# Substitutions in a minibinder against an AbiEi antitoxin domain protein

The target is an AbiEi antitoxin C-terminal domain-containing protein from Eubacteriales.

Target sequence: MPELEIIMKKYPNAILTLNSAFYYYGLTDTIPDHYYVATPKSNRKIEDVRVKQIYENSNAFEMGKTTIEYDGVDITIYNEERLLIELIRNKRKFSFDLYKEIISNYRKLIHKMDMTQIMEYAYELPKTNMVMETIRLEIL

Starting minibinder: MTKLERLIVRLGESGKSVEVFMQALTVLFEEFLENSASGEISEQSNRERFKAQLDKIKAVKAAQ

Predicted complex (target, then binder):
């Protein structure tokens, strides 16, 4: 059983985010050092060296949750629209080169994305002004 | 009538124009950022206006 499938089965309530999620969508060629998973702030700490747990406010945790297939494995992951907000909100967690790579790939995809969904996520999630400004200046 | 209001009207008249739809969204972004920088309206009012206009654009698009 692939390690990704083991992780998804062991943590069925977690949602893949950040570095690992960008990699599974093909938004970066950089192999993630961990499985980055979001859980609600109420969840217990995940004690697994393979996992980096990201705590999310309960009201935001489910926004953009979806399922995709990666190499025959169904994975629970944020959609590309939500992940754009997470990229910008968490800019300081990425190396400059990694952040710029992912921004550059979003630039290529933006015309195919659900722009109203992106704007709704920016409205509902923290740092609305900074996120909106970044999208206008670096993506549009 | 503001530029955004004119674009929302045009979107309703044109129906399926992707160009008018994207122009409306771009102008909405610009309006939000301009209001934030100017401080002429409160942050809460700016956010409420943004949401209201976004909902109008979505509603016009969905009616097509």

Every structure here, and every verdict on whether binding rises, falls or holds, is computed rather than measured.

## The helix 2 face and the Tyr123 contact

The first mutant, Leu33 to Trp, is predicted to bind worse than the starting design, which remains the incumbent. Leu33, on binder helix 2, lies against the target's Met132, Glu133 and Arg136. With tryptophan the complex cannot be modelled reliably, perhaps because the indole is too bulky for this spot.

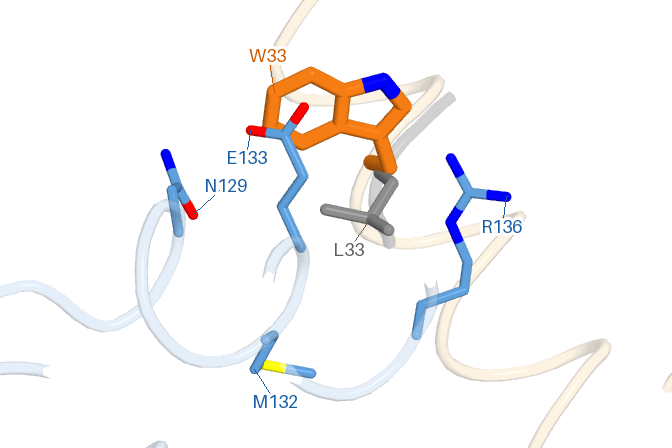
Leu33 to Trp, with the old side chain gray, the new one orange, and target residues Asn129, Met132, Glu133 and Arg136 blue. In every panel, a dashed line is a polar contact in that particular model; a bond that most other predictions lack is treated as absent in the text.

Swapped into the incumbent, Arg47 to Asp impairs predicted binding and is dropped. The arginine, on binder helix 3, rests on target Tyr123 and hydrogen bonds to its backbone and to target Thr128. A short carboxylate is unlikely to reproduce those bonds, but the mutant has no dependable pose to confirm that as the cause.

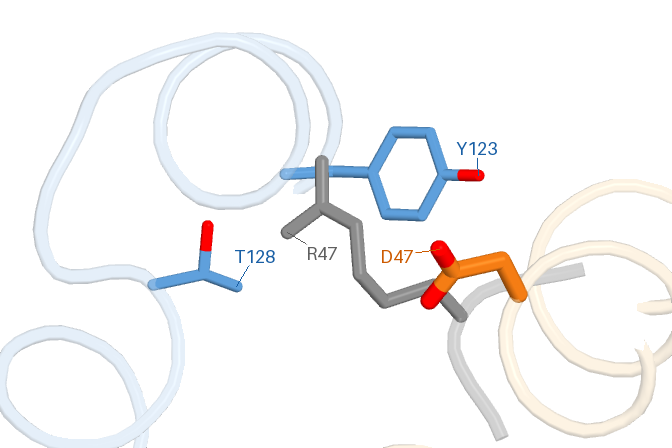
Arg47 to Asp beside target Tyr123 and Thr128.

With Phe29 to Ile, predicted binding improves greatly, and this mutant becomes the incumbent. From helix 2, the phenyl ring reaches target Met115, Met119, Met132, Ile135, Arg136 and Leu140, of which isoleucine keeps only Met119, Met132 and Arg136. Binder Leu25 also loses some packing, while binder Glu30 gains a salt bridge to Arg136. The smaller hydrophobe may let the helix seat more comfortably, so touching more residues need not mean fitting better.

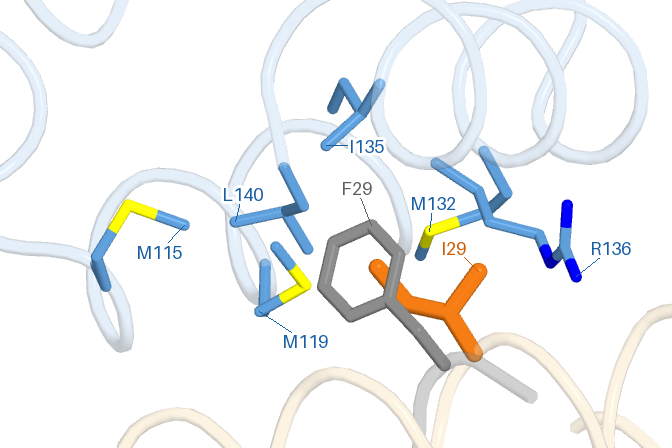
Phe29 to Ile among target Met115, Met119, Met132, Ile135, Arg136 and Leu140.

## Helix 3 charges and the methionine patch

The Lys58 to Met mutant is predicted to bind about as well as the incumbent, and like any tie it is not carried forward. Lys58, on helix 3, touches target Thr116 and forms a salt bridge with Glu120, whereas methionine lies against target Met115. Binder Met22 meanwhile shifts from Met115 to the target's Ile110 and Leu140. New nonpolar contacts may offset the lost ion pair.

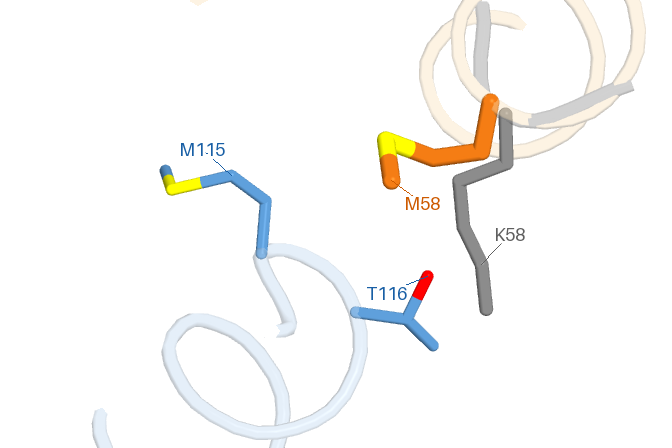
Lys58 to Met near target Met115 and Thr116, with the old binder laid onto the new pose.

Changing Arg47 to Leu leaves computed binding essentially unaltered. Leucine gives up the hydrogen bonds but still leans on target Tyr123, and binder Leu25 regains target Thr116 and Met119. In this background the hydrogen bonds appear dispensable.

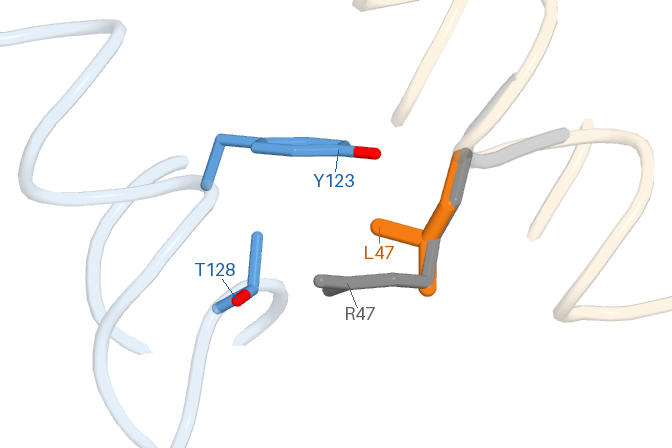
Arg47 to Leu beside target Tyr123 and Thr128.

For Arg47 to Trp, predicted binding holds steady. The indole trades the arginine's hydrogen bonds for packing across target Met119, Glu120 and Tyr123. Contacts along helix 2 rearrange too, with binder Met22 moving to target Ile110 and His111 and binder Phe21 leaving Thr116, for no net benefit.

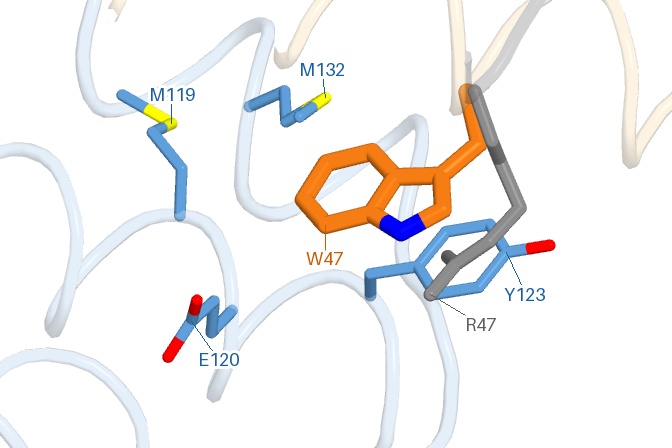
Arg47 to Trp with target Met119, Glu120, Tyr123 and Met132, the old binder superposed on the new pose.

The Ile29 to Pro mutant is predicted to be a far worse binder than the incumbent, so isoleucine stays. Ile29 sits against target Met119, Met132 and Arg136, while the proline version finds no convincing placement. Proline lacks an amide hydrogen and probably distorts helix 2 just where it meets the target.

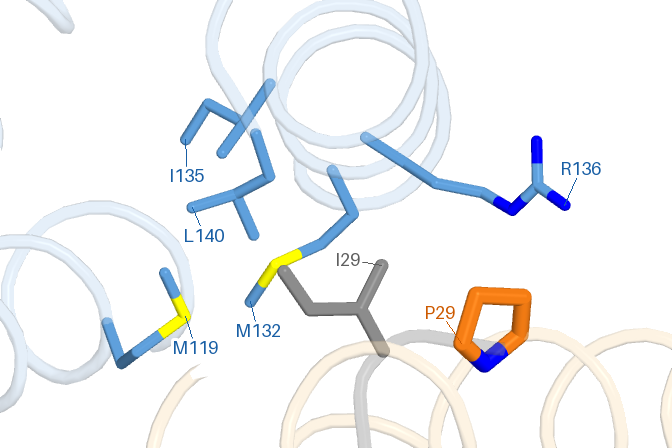
Ile29 to Pro laid onto the earlier design's pose, with target Met119, Met132, Ile135, Arg136 and Leu140.

## The loop before helix 2 and the Tyr123 contact

Introducing Lys16 to Gly boosts predicted binding, and the substitution joins Ile29 in the incumbent. Neither residue makes a lasting contact with the target from this loop, so contacts do not explain the gain. Glycine may allow a backbone turn that helps position helix 2.

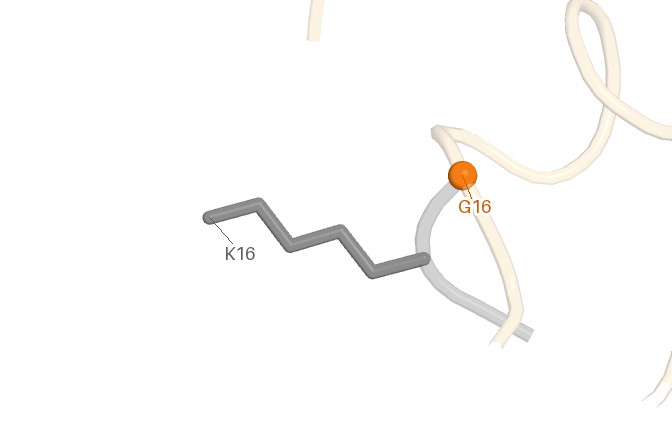
Lys16 to Gly, with no target residue near enough to draw.

With Arg47 to Asn, predicted binding deteriorates, and arginine is retained. Asparagine still touches target Tyr123 but loses the hydrogen bonds to its backbone and to Thr128. Leucine and tryptophan lose them without penalty, so that loss alone is an unlikely explanation.

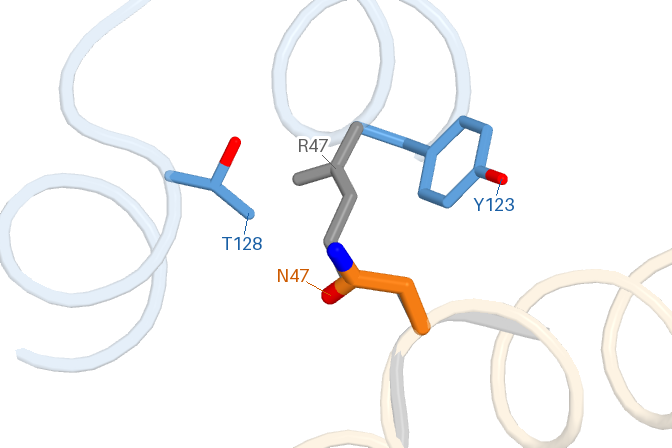
Arg47 to Asn beside target Tyr123 and Thr128.

## The target surface from Met115 to Met132

The Leu25 to Phe mutant matches the incumbent in predicted binding. Leu25, on helix 2, covers target Met115 and Met119, and the ring adds Thr116. Binder Lys61 gains a salt bridge to target Asp114, but binder Phe21 and Leu54 both leave Thr116. The larger residue seems mainly to redistribute the packing.

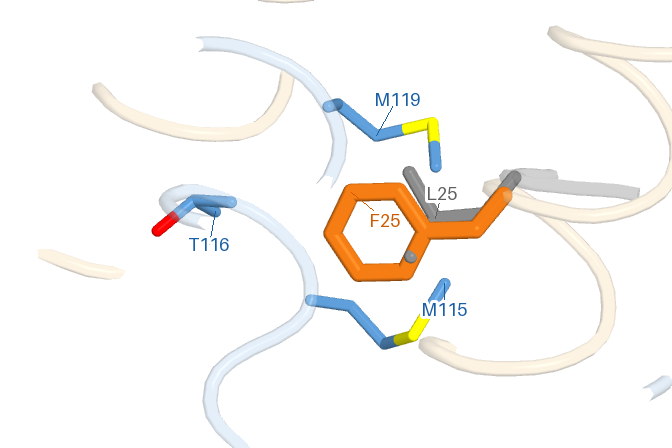
Leu25 to Phe against target Met115, Thr116 and Met119.

Placed in the incumbent that now carries Gly16 and Ile29, Arg47 to Asp makes no real difference to predicted binding. Aspartate keeps only the packing on target Tyr123, while binder Phe21 picks up target Met115 and binder Leu33 replaces Phe32 on target Asn129. The same substitution hurts the starting design, so a better seated interface may be more forgiving. The contacts do not clearly explain why the similarly sized asparagine fares worse.

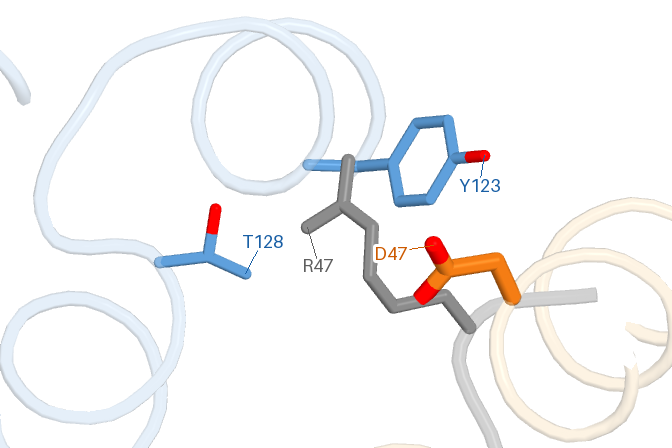
Arg47 to Asp with target Tyr123 and Thr128.

For Phe32 to Met, modelled binding stays level. On helix 2, the ring contacts target Thr128, Asn129 and Met132, whereas methionine keeps Met132 and reaches Tyr123. Binder Leu33 moves from Met132 to Asn129, and binder Arg47 alters its hydrogen bonding. A flexible hydrophobe is apparently an adequate stand-in.

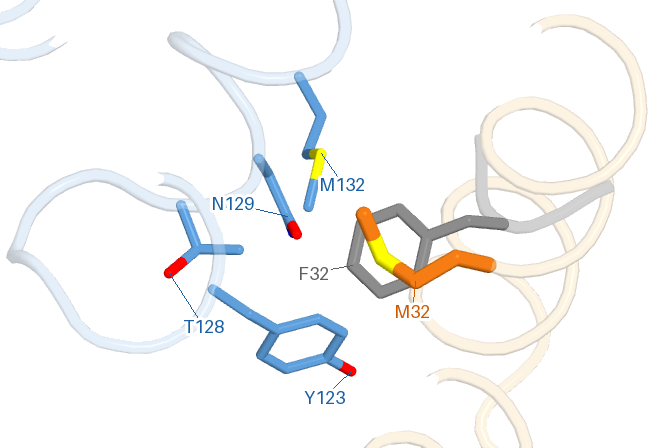
Phe32 to Met among target Tyr123, Thr128, Asn129 and Met132.

The Phe21 to Leu mutant is a better predicted binder and takes over as incumbent. Phe21, early in helix 2, rests on target Thr116, while leucine only grazes Met115 and Thr116. The new contacts are nearby, where binder Val18 meets target His111 and binder Met22 meets target Leu140. Removing bulk may let these neighbours settle closer.

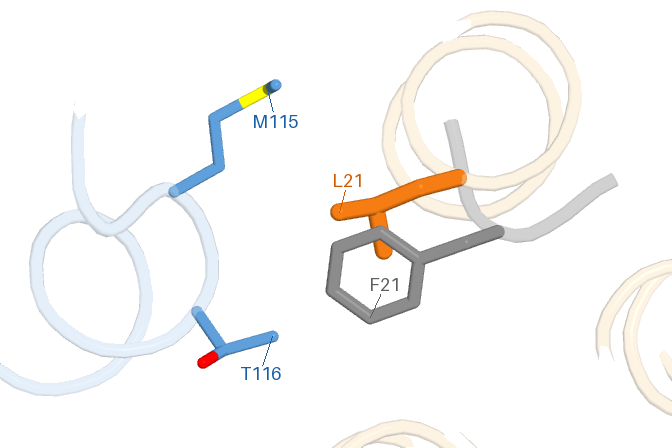
Phe21 to Leu near target Met115 and Thr116.

## Around Glu120, Tyr123 and Leu140

Substituting Lys51 to Met does not shift predicted binding appreciably. In the incumbent, this helix 3 lysine lies along target Tyr123 and pairs with Glu120. Methionine keeps the tyrosine contact without the charge, suggesting that the salt bridge adds little on balance.

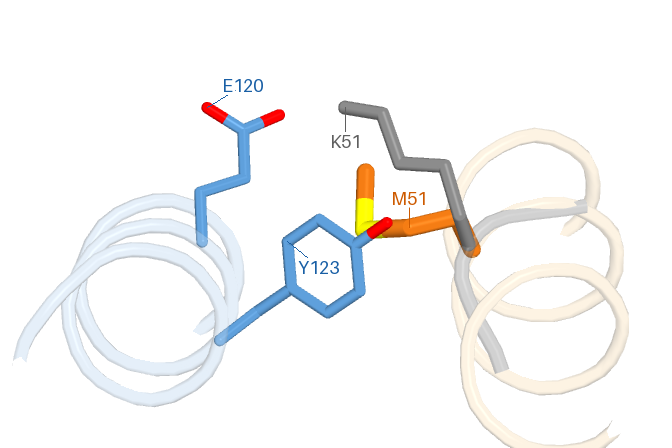
Lys51 to Met beside target Glu120 and Tyr123.

With Arg47 to Met, computed binding holds. Arginine by now hydrogen bonds only to the backbone of target Tyr123, and methionine replaces that bond with nonpolar contact spanning Tyr123 and Thr128. Binder Phe50 gains target Met119 as binder Met22 loses Leu140, among other shifts that seem to cancel.

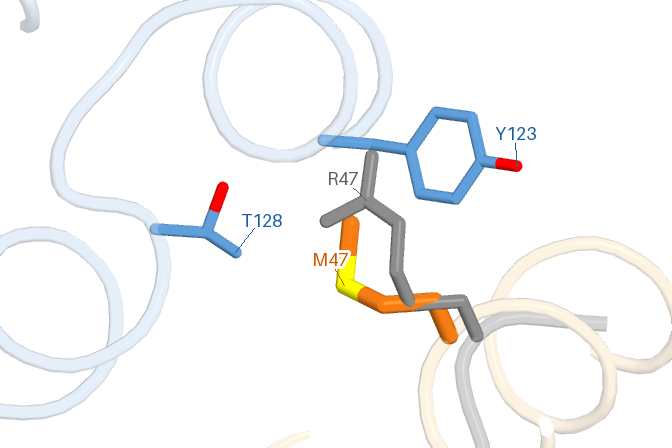
Arg47 to Met beside target Tyr123 and Thr128.

The Met22 to Lys mutant is expected to be about as good a binder as the incumbent. Both side chains extend from helix 2 to target Met115 and Leu140, and the mutant also brings binder Thr26 against target Arg136. Lysine's methylenes presumably mimic methionine while its charge stays in solvent.

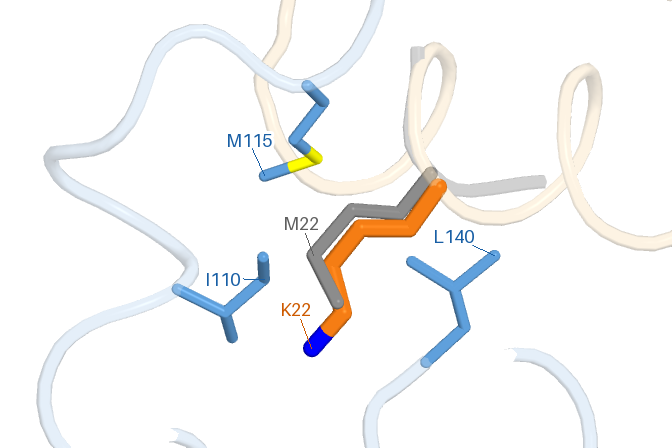
Met22 to Lys with target Ile110, Met115 and Leu140.

## The nonpolar face of helix 3, and helix 1

Trimming Leu54 to Val leaves predicted binding much the same. Leucine spans target Thr116, Met119 and Glu120, but valine reaches only Glu120, and binder Lys51 loses its salt bridge. Binder Phe50 now touches Met119, which may compensate.

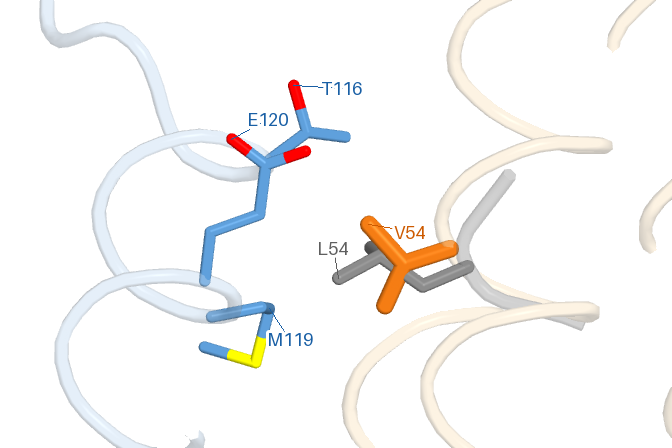
Leu54 to Val near target Thr116, Met119 and Glu120.

For Phe50 to Ile, modelled binding is steady. Isoleucine contacts target Tyr123 and Met132 just as phenylalanine does, so an aromatic ring seems unnecessary at this helix 3 position.

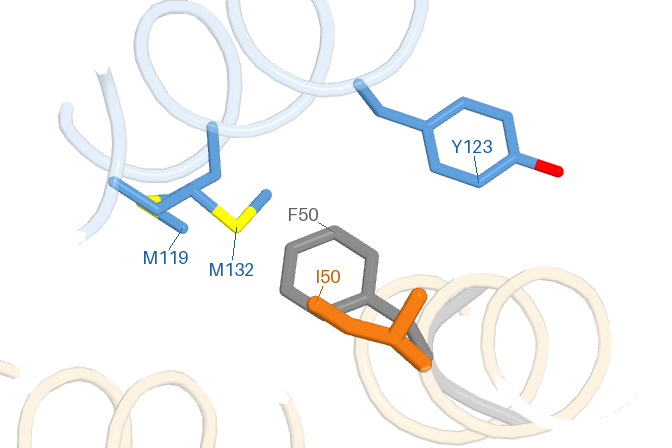
Phe50 to Ile among target Met119, Tyr123 and Met132.

The Arg10 to Glu mutant ties with the incumbent in predicted binding. Neither side chain engages the target consistently from helix 1, which probably explains why reversing the charge is tolerated. Elsewhere, binder Phe50 gains contact with target Met119.

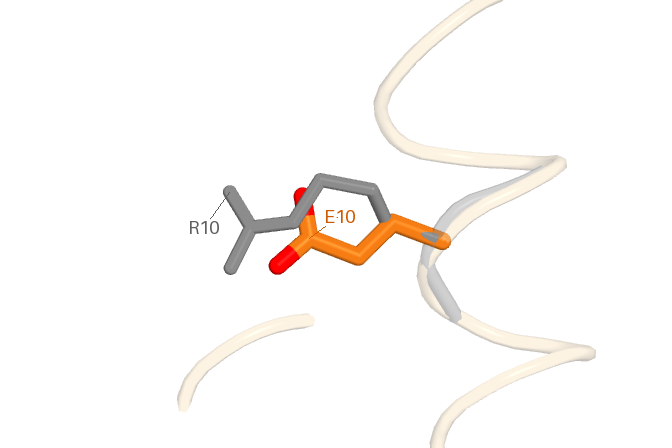
Arg10 to Glu, with no target residue close enough to show.

## What the target asks of a binder

The best design carries Lys16 to Gly, Phe21 to Leu and Phe29 to Ile, and is predicted to bind far better than the start, with a confidently modelled interface.

Final sequence: MTKLERLIVRLGESGGSVEVLMQALTVLIEEFLENSASGEISEQSNRERFKAQLDKIKAVKAAQ

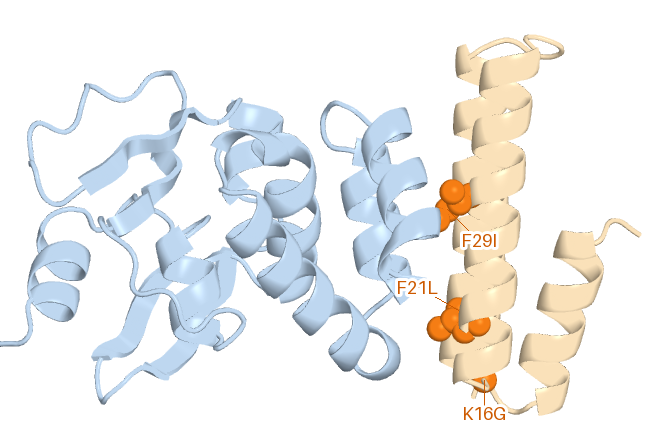
The final complex, with the target pale blue, the binder pale orange and the side chains that differ from the start as orange spheres.

The predictions favor a nonpolar face on binder helices 2 and 3 that covers the target's Met115, Met119, Tyr123 and Met132. Binder position 29 is the most sensitive one tested, with isoleucine much preferred to phenylalanine. Leucine likewise beats phenylalanine at 21, and glycine beats lysine in the loop at 16. Binder positions 25, 32, 50 and 54 supply further packing, and each accepts the other hydrophobe tried, while either methionine or lysine serves at 22.

The polar contacts look more negotiable. Binder Lys51 and Lys58 pair with target Glu120, yet either can become methionine. Binder position 47 packs against target Tyr123 about equally well as arginine, leucine, methionine or tryptophan, whereas short polar residues are a risk: asparagine lowers predicted binding, and aspartate does so in the starting background. The predictions also argue against tryptophan in place of Leu33 and, most strongly, against proline at 29.